Side-chain changes in a minibinder modelled against sortase A

A tryptophan on a helix of sortase A marked one end of the site examined here. From there the site ran past leucine, isoleucine and methionine side chains to a glycine loop and a short, lysine-bearing helix. Sortase A, from Bacillota, anchors surface proteins to the cell wall. None of the binders was made or assayed, and all structures and outcomes were computed.

Target sequence: MLKTNKFFLFGTIFILAGLALFSKNLWEDYQVGKNTDLIKVMLEEKKQEEIEEKIDGIPDYIKNPNIEMKKVMVGGNEYIGYVIIPSLGLDLPVLSSWSYSKLKIAPARYEGSVYQNNMILLAHNYKVHFGKIYRLNIGDIIQFKDMNGNIFDFSVEKKEELDELQVEDMLSGDWDLTLFTCTLDGEARTTVRCKRIEK

Starting design, a minibinder of 80 residues: NDDEEALAKIYAYAGQFLFLLGQFKEDGDERLLRRAFEALLEMVAYVDDEDAEVMELVDRLFELFSRAEEEEDERRRRAQ

A model of the two together, with the target as the first chain:
């Protein structure tokens, strides 16, 4: 009886520990998602406060693809647009530059420009950020909206797993858009390669 | 120097966050919750990722914000 009670107690403790870890992960994903949504609201309010000059005709980036992507500042952080991944239900603000602390709040540009067809985005592996990009299929659509209202569509062409020592491979190739996860412990990174869909 | 200036900014924004959050808990003014979040975002802009104590502070302040936000959401649901 006493030995049976100790075995039952240890098993219950392991089950409770597993439930606690699962609940903590769910809580983090939920709160990160709410914070991301709040940032989107703040970005849209900021854009409305900025009087926009509407110029009919050819977008500036077509005339000069070397222009800097427009940045909108919220809370001391600059954002260059939104990445939309309909198959995953994602619509996320994108920071102009990255750091590990910034990745707690939104995906970020690692390098490049959407105007030059060489943009690379990274994000934390939160499920509401890039934690689910491994589920993307070849042919899935990714959209980017810049802060001027220009829309860029992309098709997923390749997925690969690259480790932290393969940074040159991650930066290489003729890819118009790349998404990758960033882990703080240097684990293998899901990398998604895309080509722009011309319109 | 720049490291000392950045650290001073971090603690100033952390203090501003805690002050605004405290006022929110007294007044119930939802706008104070938004201003507290803005202070938290400003703090993130100065954080050095290699400073483990500051990174832990960031995590703790985000958790405090999340708890306050959930309390406000519950209050709002009850008022409907």
């Amino acid at each position: 009886m006493l030995k049976t009670n100790k075995f039952f107690l240890f098993g219950t403790i392991f089950i409770l520990a597993g439930l606690a870890l699962f609940s903590k992960n769910l809580w983090e994903d939920y709160q990160v998602g709410k914070n991301t949504d709040l940032i989107k609201v703040m970005l849209e309010e900021k854009k409305q406060e900025e009087i926009e000059e509407k110029i009919d005709g050819i977008p500036d980036y077509i005339k000069n693809p070397n222009i800097e992507m427009k940045k909108v500042m919220v809370g001391g952080n600059e954002y260059i647009g939104y990445v939309i991944i309909p198959s995953l239900g994602l619509d996320l603000p994108v920071l102009s530059s990255w750091s590990y602390s910034k990745l707690k709040i939104a995906p970020a540009r690692y390098e490049g420009s959407v105007y030059q067809n060489n943009m690379i985005l990274l994000a934390h592996n939160y499920k509401v950020h890039f934690g689910k990009i491994y589920r993307l299929n070849i042919g899935d659509i990714i959209q980017f909206k810049d802060m001027n209202g220009n829309i860029f569509d992309f098709s997923v062409e390749k997925k690969e797993e690259l480790d932290e020592l393969q940074v040159e491979d991650m930066l290489s190739g003729d890819w118009d858009l790349t998404l990758f996860t960033c882990t703080l412990d240097g684990e293998a990174r899901t990398t998604v390669r895309c080509k722009r869909i011309e319109k | 120097n720049d490291d000392e200036e950045a650290l001073a900014k971090i603690y100033a924004y952390a203090g501003q966050f805690l002050f605004l959050l405290g006022q929110f808990k007294e007044d119930g003014d939802e706008r104070l919750l938004r201003r507290a979040f803005e202070a938290l975002l400003e703090m993130v802009a100065y954080v050095d990722d290699e400073d483990a104590e500051v990174m832990e502070l960031v995590d703790r302040l985000f958790e405090l914000f999340s708890r306050a936000e959930e309390e406000e959401d519950e209050r709002r649901r009850r008022a409907q």

The binder met the target through its second and third helices and the loop between them. Each trial altered the baseline, meaning the best design up to that point, and was compared with it. Every changed residue belonged to the binder.

Trial 1 made the change Asp49→Leu in the binder's loop. The aspartate had rested against the target's Ser99 and Tyr100, with hydrogen bonds to Ser101 and to the backbone of Tyr100 and Ser101. With leucine included, the binder was predicted to fall far short of the baseline. No reliable bound arrangement emerged. A carboxylate can accept hydrogen bonds from the exposed amides at the start of a helix, and leucine, which cannot, probably left this end unanchored.

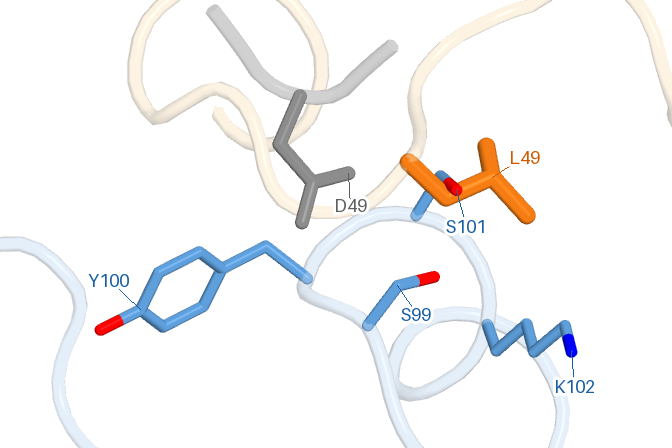
Asp49→Leu, laid onto the earlier design's pose near target Ser99, Tyr100, Ser101 and Lys102, with the old side chain gray, the new one orange and the target's residues blue. The close-ups each come from a single predicted structure, whose polar contacts are dashed; the text counts only contacts that most of the models share.

Trial 2 combined Phe37→Pro + Glu42→Tyr + Asp59→Tyr. Phe37 had lain across the target's Asn35, Leu38, Ile39 and Met42, Glu42 had hydrogen-bonded to the backbone of target Gly75 and Gly76, and Asp59 had formed a salt bridge with target Lys104. The prediction placed the variant far below the baseline, and its position on the target was uncertain. Proline could have disrupted the second helix while the tyrosines removed polar pairings, but these effects were not separable.

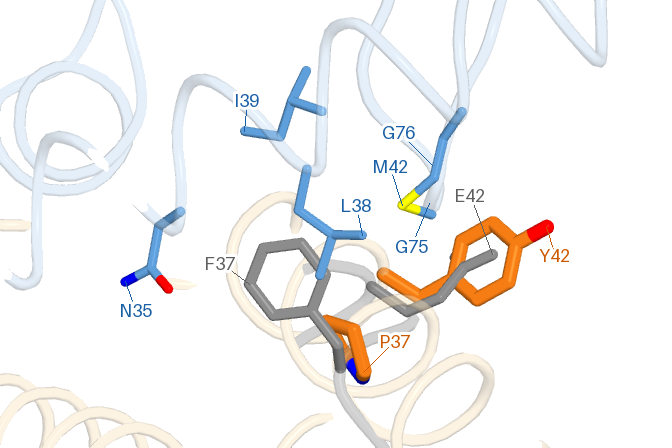
Phe37→Pro and Glu42→Tyr, laid onto the earlier design's pose, with target Asn35, Leu38, Ile39, Met42, Gly75 and Gly76.

Trial 3 introduced Glu38→Arg, replacing a second-helix residue that had leaned on the target's Met42. The binder was now expected to bind much less readily. It could not be placed with confidence. The one hydrophobic contact did not account for so large a loss, though a positive charge near the target's Lys46 may have been unfavorable.

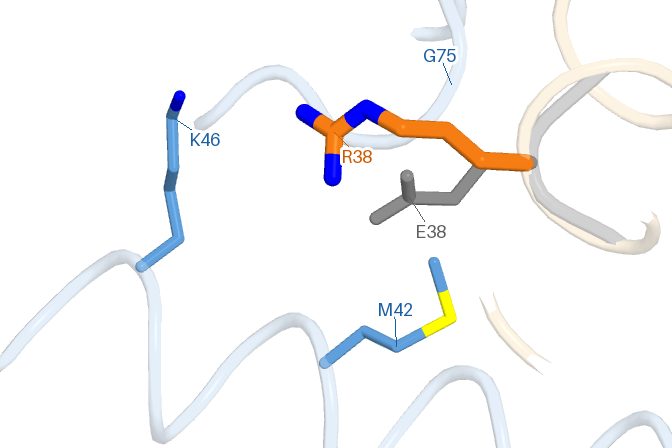
Glu38→Arg, laid onto the earlier design's pose, with target Met42, Lys46 and Gly75.

Trial 4 made the change Ser66→Gly in the third helix. The serine had sat against the target's Trp27 and Gln31 and hydrogen-bonded to the latter. Against the target, glycine made for a better predicted binder, which became the baseline. Gly66 only grazed those residues. Since the gain came despite a lost hydrogen bond and glycine's low helix propensity, space here was probably tight, and removing the side chain may have let the helices settle together.

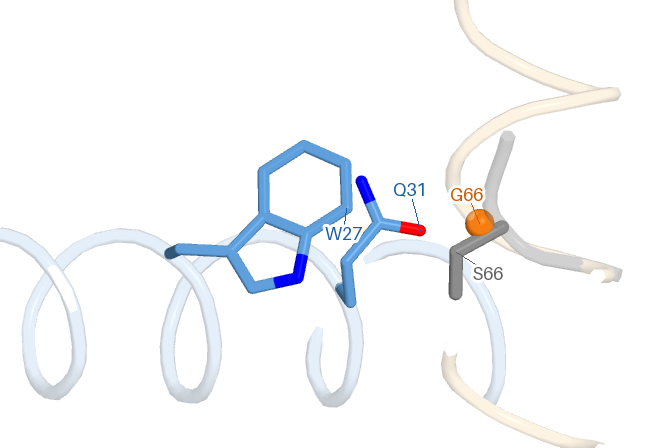
Ser66→Gly with target Trp27 and Gln31.

Trial 5 applied Glu69→Gln to a residue that had rested on the target's Lys34. With this change, the binder was predicted to track the baseline closely, and the baseline was kept. Gln69 brushed target Gln31, Lys34 and Asn35, while the binder's Glu70 gained a hydrogen bond to target Trp27. The charge at position 69 appeared to matter little, consistent with its having formed no salt bridge.

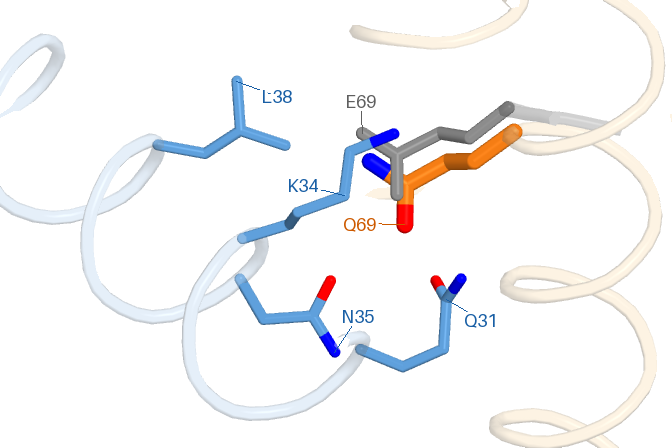
Glu69→Gln with target Gln31, Lys34, Asn35 and Leu38.

Trial 6 combined Ile10→Thr + Glu63→Phe + Glu69→Gln. Neither Ile10 nor Glu63 had a persistent target contact in the baseline, and Glu69 lay against target Lys34. The calculation placed this variant above the baseline, and all three changes were carried forward. Phe63 settled on the target's Trp27, Thr10 still made no lasting contact, and Gln69 touched the target only lightly. The binder also gained hydrogen bonds from the Val44 backbone to target Ser101 and from Glu70 to target Trp27. Because Glu69→Gln alone had been neutral, the new aromatic contact was a plausible source of the gain, although it was not separated from the other changes.

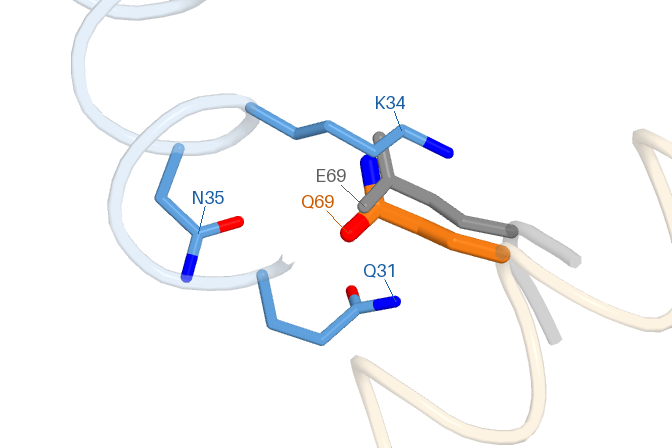
Glu69→Gln, as part of the combined change, with target Gln31, Lys34 and Asn35.

Trial 7 combined Val44→Asn + Phe65→Val + Glu70→Gln. Val44 had contacted the target's Ser101 and Lys102, Phe65 had covered target Asn35, and Glu70 had both touched and hydrogen-bonded to target Trp27. So altered, the binder was predicted to engage the target far less readily. Asn44 added a hydrogen bond to the backbone of target Ser101 but left Lys102, Val65 lost its hold on the target, and Gln70 merely skimmed Trp27 and Tyr30. The binder's Val47 and Met55 came away from target Ser101 and Tyr100, respectively. New hydrogen bonds to target Gln31 and Asn35 apparently did not repay the lost packing, for which no one change could be blamed.

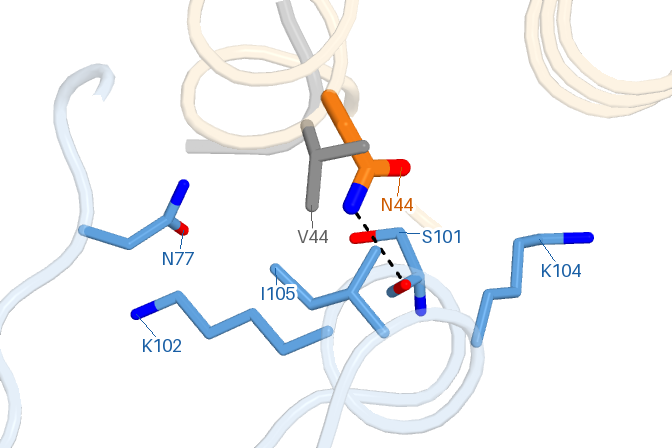
Val44→Asn with target Asn77, Ser101, Lys102, Lys104 and Ile105.

Trial 8 combined Leu41→Ala + Gln69→Arg + Glu70→Tyr. Leu41 had fitted among the target's Ile39, Gly75 and Ile105, Gln69 had made only light contacts, and Glu70 had engaged target Trp27. Together the changes made for a far worse binder in the model. Ala41 kept a backbone hydrogen bond to target Asn77 but none of the leucine's packing. Arg69 hydrogen-bonded to target Gln31 and Asn35, Tyr70 lay on Trp27 without a hydrogen bond, and the binder's Phe65 left Asn35. An emptied hydrophobic space at position 41 was a likely cost, though it was not tested alone.

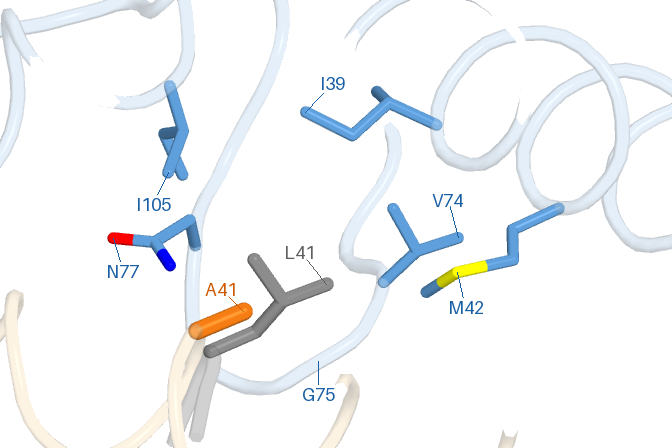
Leu41→Ala with target Ile39, Met42, Val74, Gly75, Asn77 and Ile105.

Trial 9 combined Phe37→Met + Val58→Asp + Gln69→Gly. Phe37 had covered the target's helix from Asn35 to Met42, Val58 had lain against target Lys104, and Gln69 had been marginal. With these included, the binder was expected to underperform the baseline by a wide margin. No dependable complex was obtained. Losing a rigid ring, placing a charge at a packing position and adding another glycine to the third helix could each have contributed.

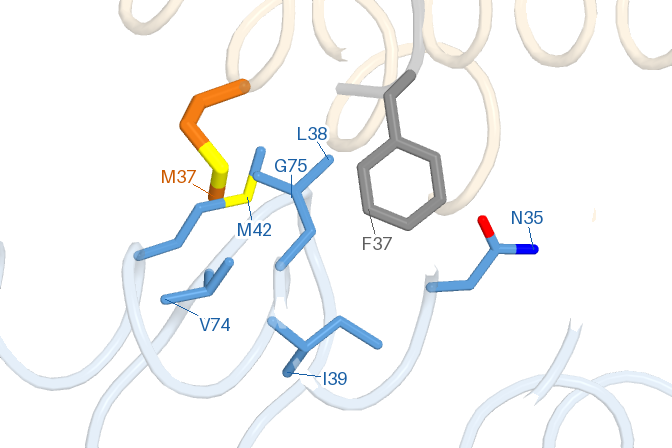
Phe37→Met, laid onto the earlier design's pose, with target Asn35, Leu38, Ile39, Met42, Val74 and Gly75.

Trial 10 combined Gly22→Ala + Val54→Leu + Arg67→Glu. Gly22 and Val54 had no consistent target contact, and Arg67 had just reached the target's Trp27. The prediction put the variant above the baseline, which it replaced. The new residues touched the target no more than the old ones. Elsewhere, the binder's Val44 reached target Ile105 and Glu70 gained packing and a hydrogen bond with target Tyr30, while Val47 and Asp49 gave up some contacts around target Ser99 and Ser101. Contacts at the changed positions did not explain the gain. Alanine and leucine favor helices more than glycine and valine do, so a steadier fold was one possibility.

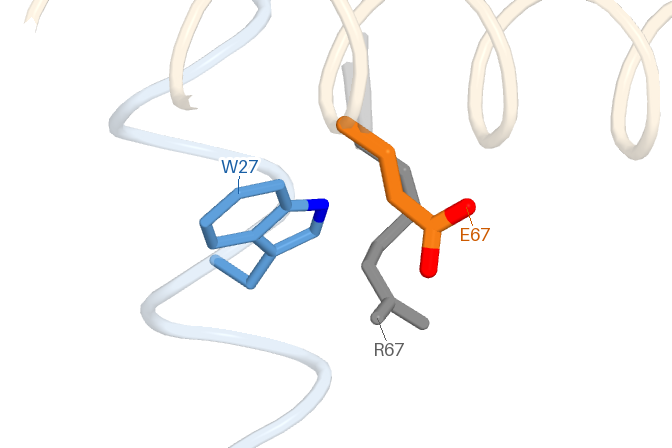
Arg67→Glu with target Trp27.

Trial 11 made the single change Phe37→Trp, where the ring had contacted the target's Asn35, Leu38, Ile39 and Met42. The binder was now predicted to bind less readily. Trp37 met the same residues, but the binder's Leu41, Val44 and Met55 lost contact with target Ile39, Ile105 and Tyr100, respectively, while Phe62 reached target Lys104. The larger ring probably pushed the binder out of its close fit.

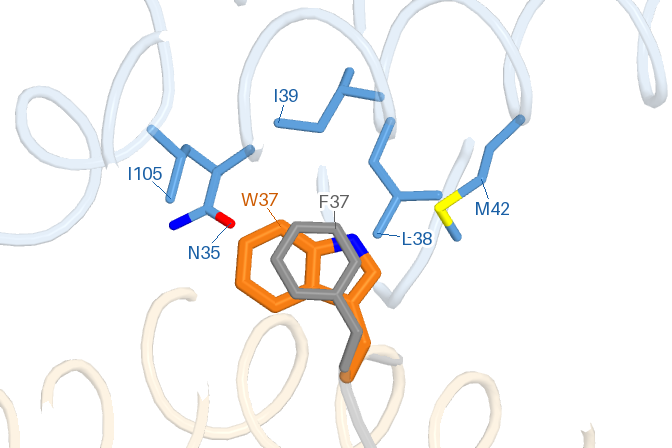
Phe37→Trp with target Asn35, Leu38, Ile39, Met42 and Ile105.

Trial 12 introduced Glu70→Trp. The glutamate had lain on the target's Trp27 and Tyr30, with a hydrogen bond to Tyr30 and a salt bridge to Lys34. Against the target, tryptophan made for an essentially unchanged predicted binder, and it was not adopted. Trp70 covered both aromatic residues and bonded to Tyr30 through its backbone, and the binder's Asp73 also gained a hydrogen bond to Tyr30. These contacts seemed to offset the lost salt bridge.

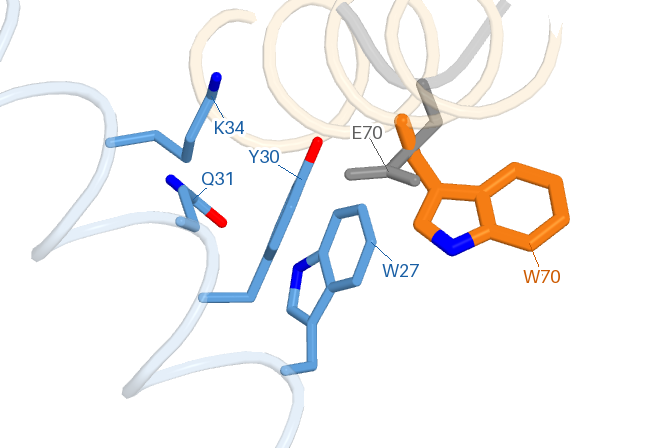
Glu70→Trp with target Trp27, Tyr30, Gln31 and Lys34.

Trial 13 combined Arg34→His + Val47→Asp + Asp49→Lys. Arg34 had rested on the target's Met42 and paired with its Glu45, Val47 had brushed target Ser101, and Asp49 had hydrogen-bonded to the backbone of target Tyr100. With these changes, the binder was predicted to trail the baseline badly. His34 only grazed target Leu38, and Lys49 held no contact. Asp47 hydrogen-bonded to target Ser101, but the binder's Val44 lost its bond to that residue and Met55 left both it and Tyr100. The result agreed with a need for aspartate at position 49, although the broken salt bridge may also have counted.

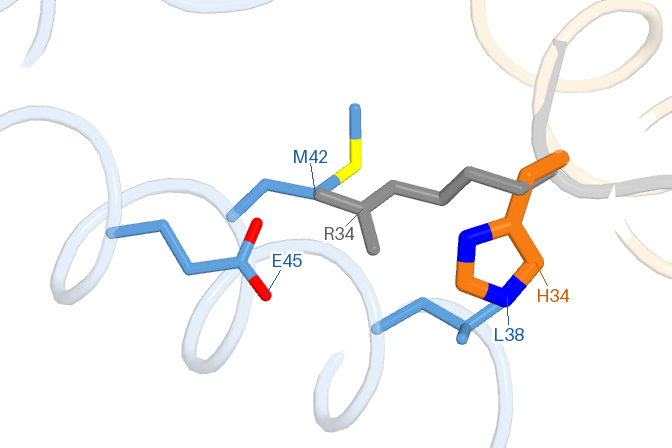
Arg34→His with target Leu38, Met42 and Glu45.

Trial 14 combined Glu38→Lys + Leu41→Tyr + Ala45→Glu. Glu38 had touched the target's Met42, Leu41 had nestled among target Ile39, Met42, Gly75 and Ile105, and Ala45 had sat against target Gly76. The calculation placed the variant far below the baseline and gave no trustworthy pose. Lysine repeated the charge reversal that had been costly on its own with arginine, and the larger residues at positions 41 and 45 may have crowded the target's glycine loop.

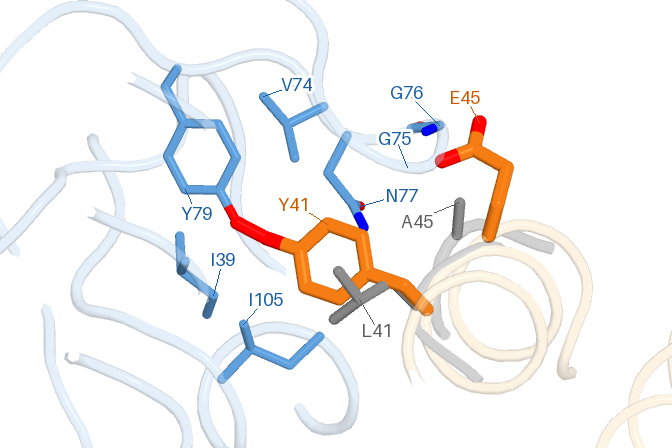
Leu41→Tyr and Ala45→Glu with target Ile39, Val74, Gly75, Gly76, Asn77, Tyr79 and Ile105.

Trial 15 made the change Gly66→Lys, where glycine had scarcely met the target's Trp27 and Gln31. The binder was now expected to bind far less readily. Lys66 pressed on both residues, but the binder's Phe63 lost target Trp27 and Glu70 lost target Tyr30. The long side chain probably wedged the helices apart, in keeping with the predicted order of glycine, serine and lysine at this position.

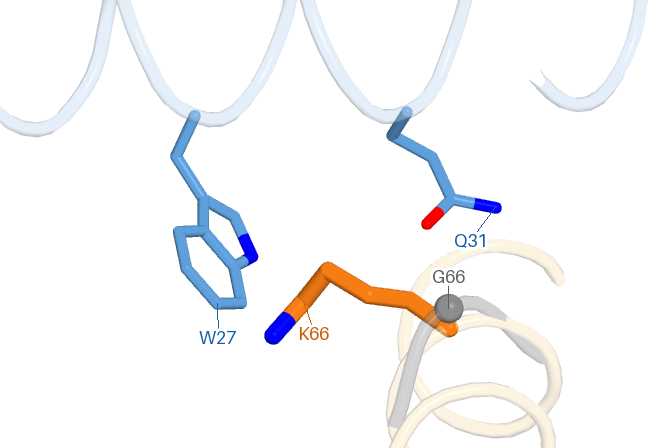
Gly66→Lys with target Trp27 and Gln31.

The best design overall came from trial 10 and carried Ile10→Thr + Gly22→Ala + Val54→Leu + Glu63→Phe + Ser66→Gly + Arg67→Glu + Glu69→Gln. It was predicted to bind far better than the starting design, with a confidently modelled interface.

Final design: NDDEEALAKTYAYAGQFLFLLAQFKEDGDERLLRRAFEALLEMVAYVDDEDAELMELVDRLFFLFGEAQEEEDERRRRAQ

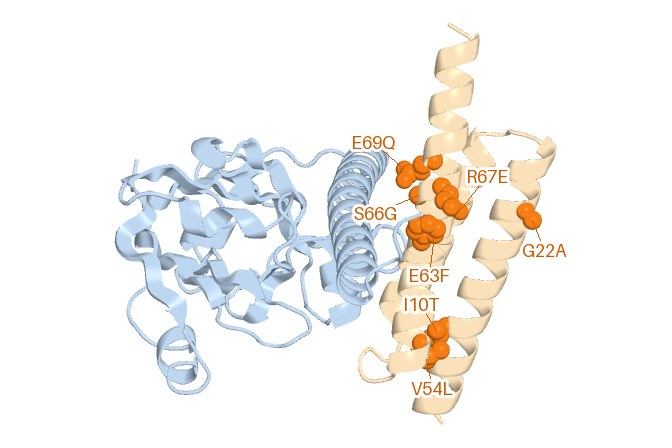
The whole final complex, with the target pale blue, the binder pale orange and the side chains that differ from the start as orange spheres.

The predictions favored a closely fitted hydrophobic center, with binder Phe37 on target Leu38, Ile39 and Met42, and binder Leu41 and Val44 reaching target Ile105. Tryptophan at position 37 was plainly worse, and smaller or larger replacements for Leu41 appeared only in poor combinations. Beside the target's Trp27, the favored arrangement had no side chain at binder position 66 and a phenylalanine at 63, the latter supported only in combination. Position 69 accepted glutamate or glutamine, and position 70 glutamate or tryptophan.

Around this center, the predictions favored binder Asp49 against the backbone of target Tyr100 and binder Glu38 beside target Met42. The best design also kept salt bridges from binder Arg34 to target Glu45, from Asp59 to target Lys104, and from Glu70 and Asp73 to target Lys34. The changes to avoid, on these predictions, were bulk at position 66, an enlarged ring at 37, a positive charge at 38 and loss of the carboxylate at 49.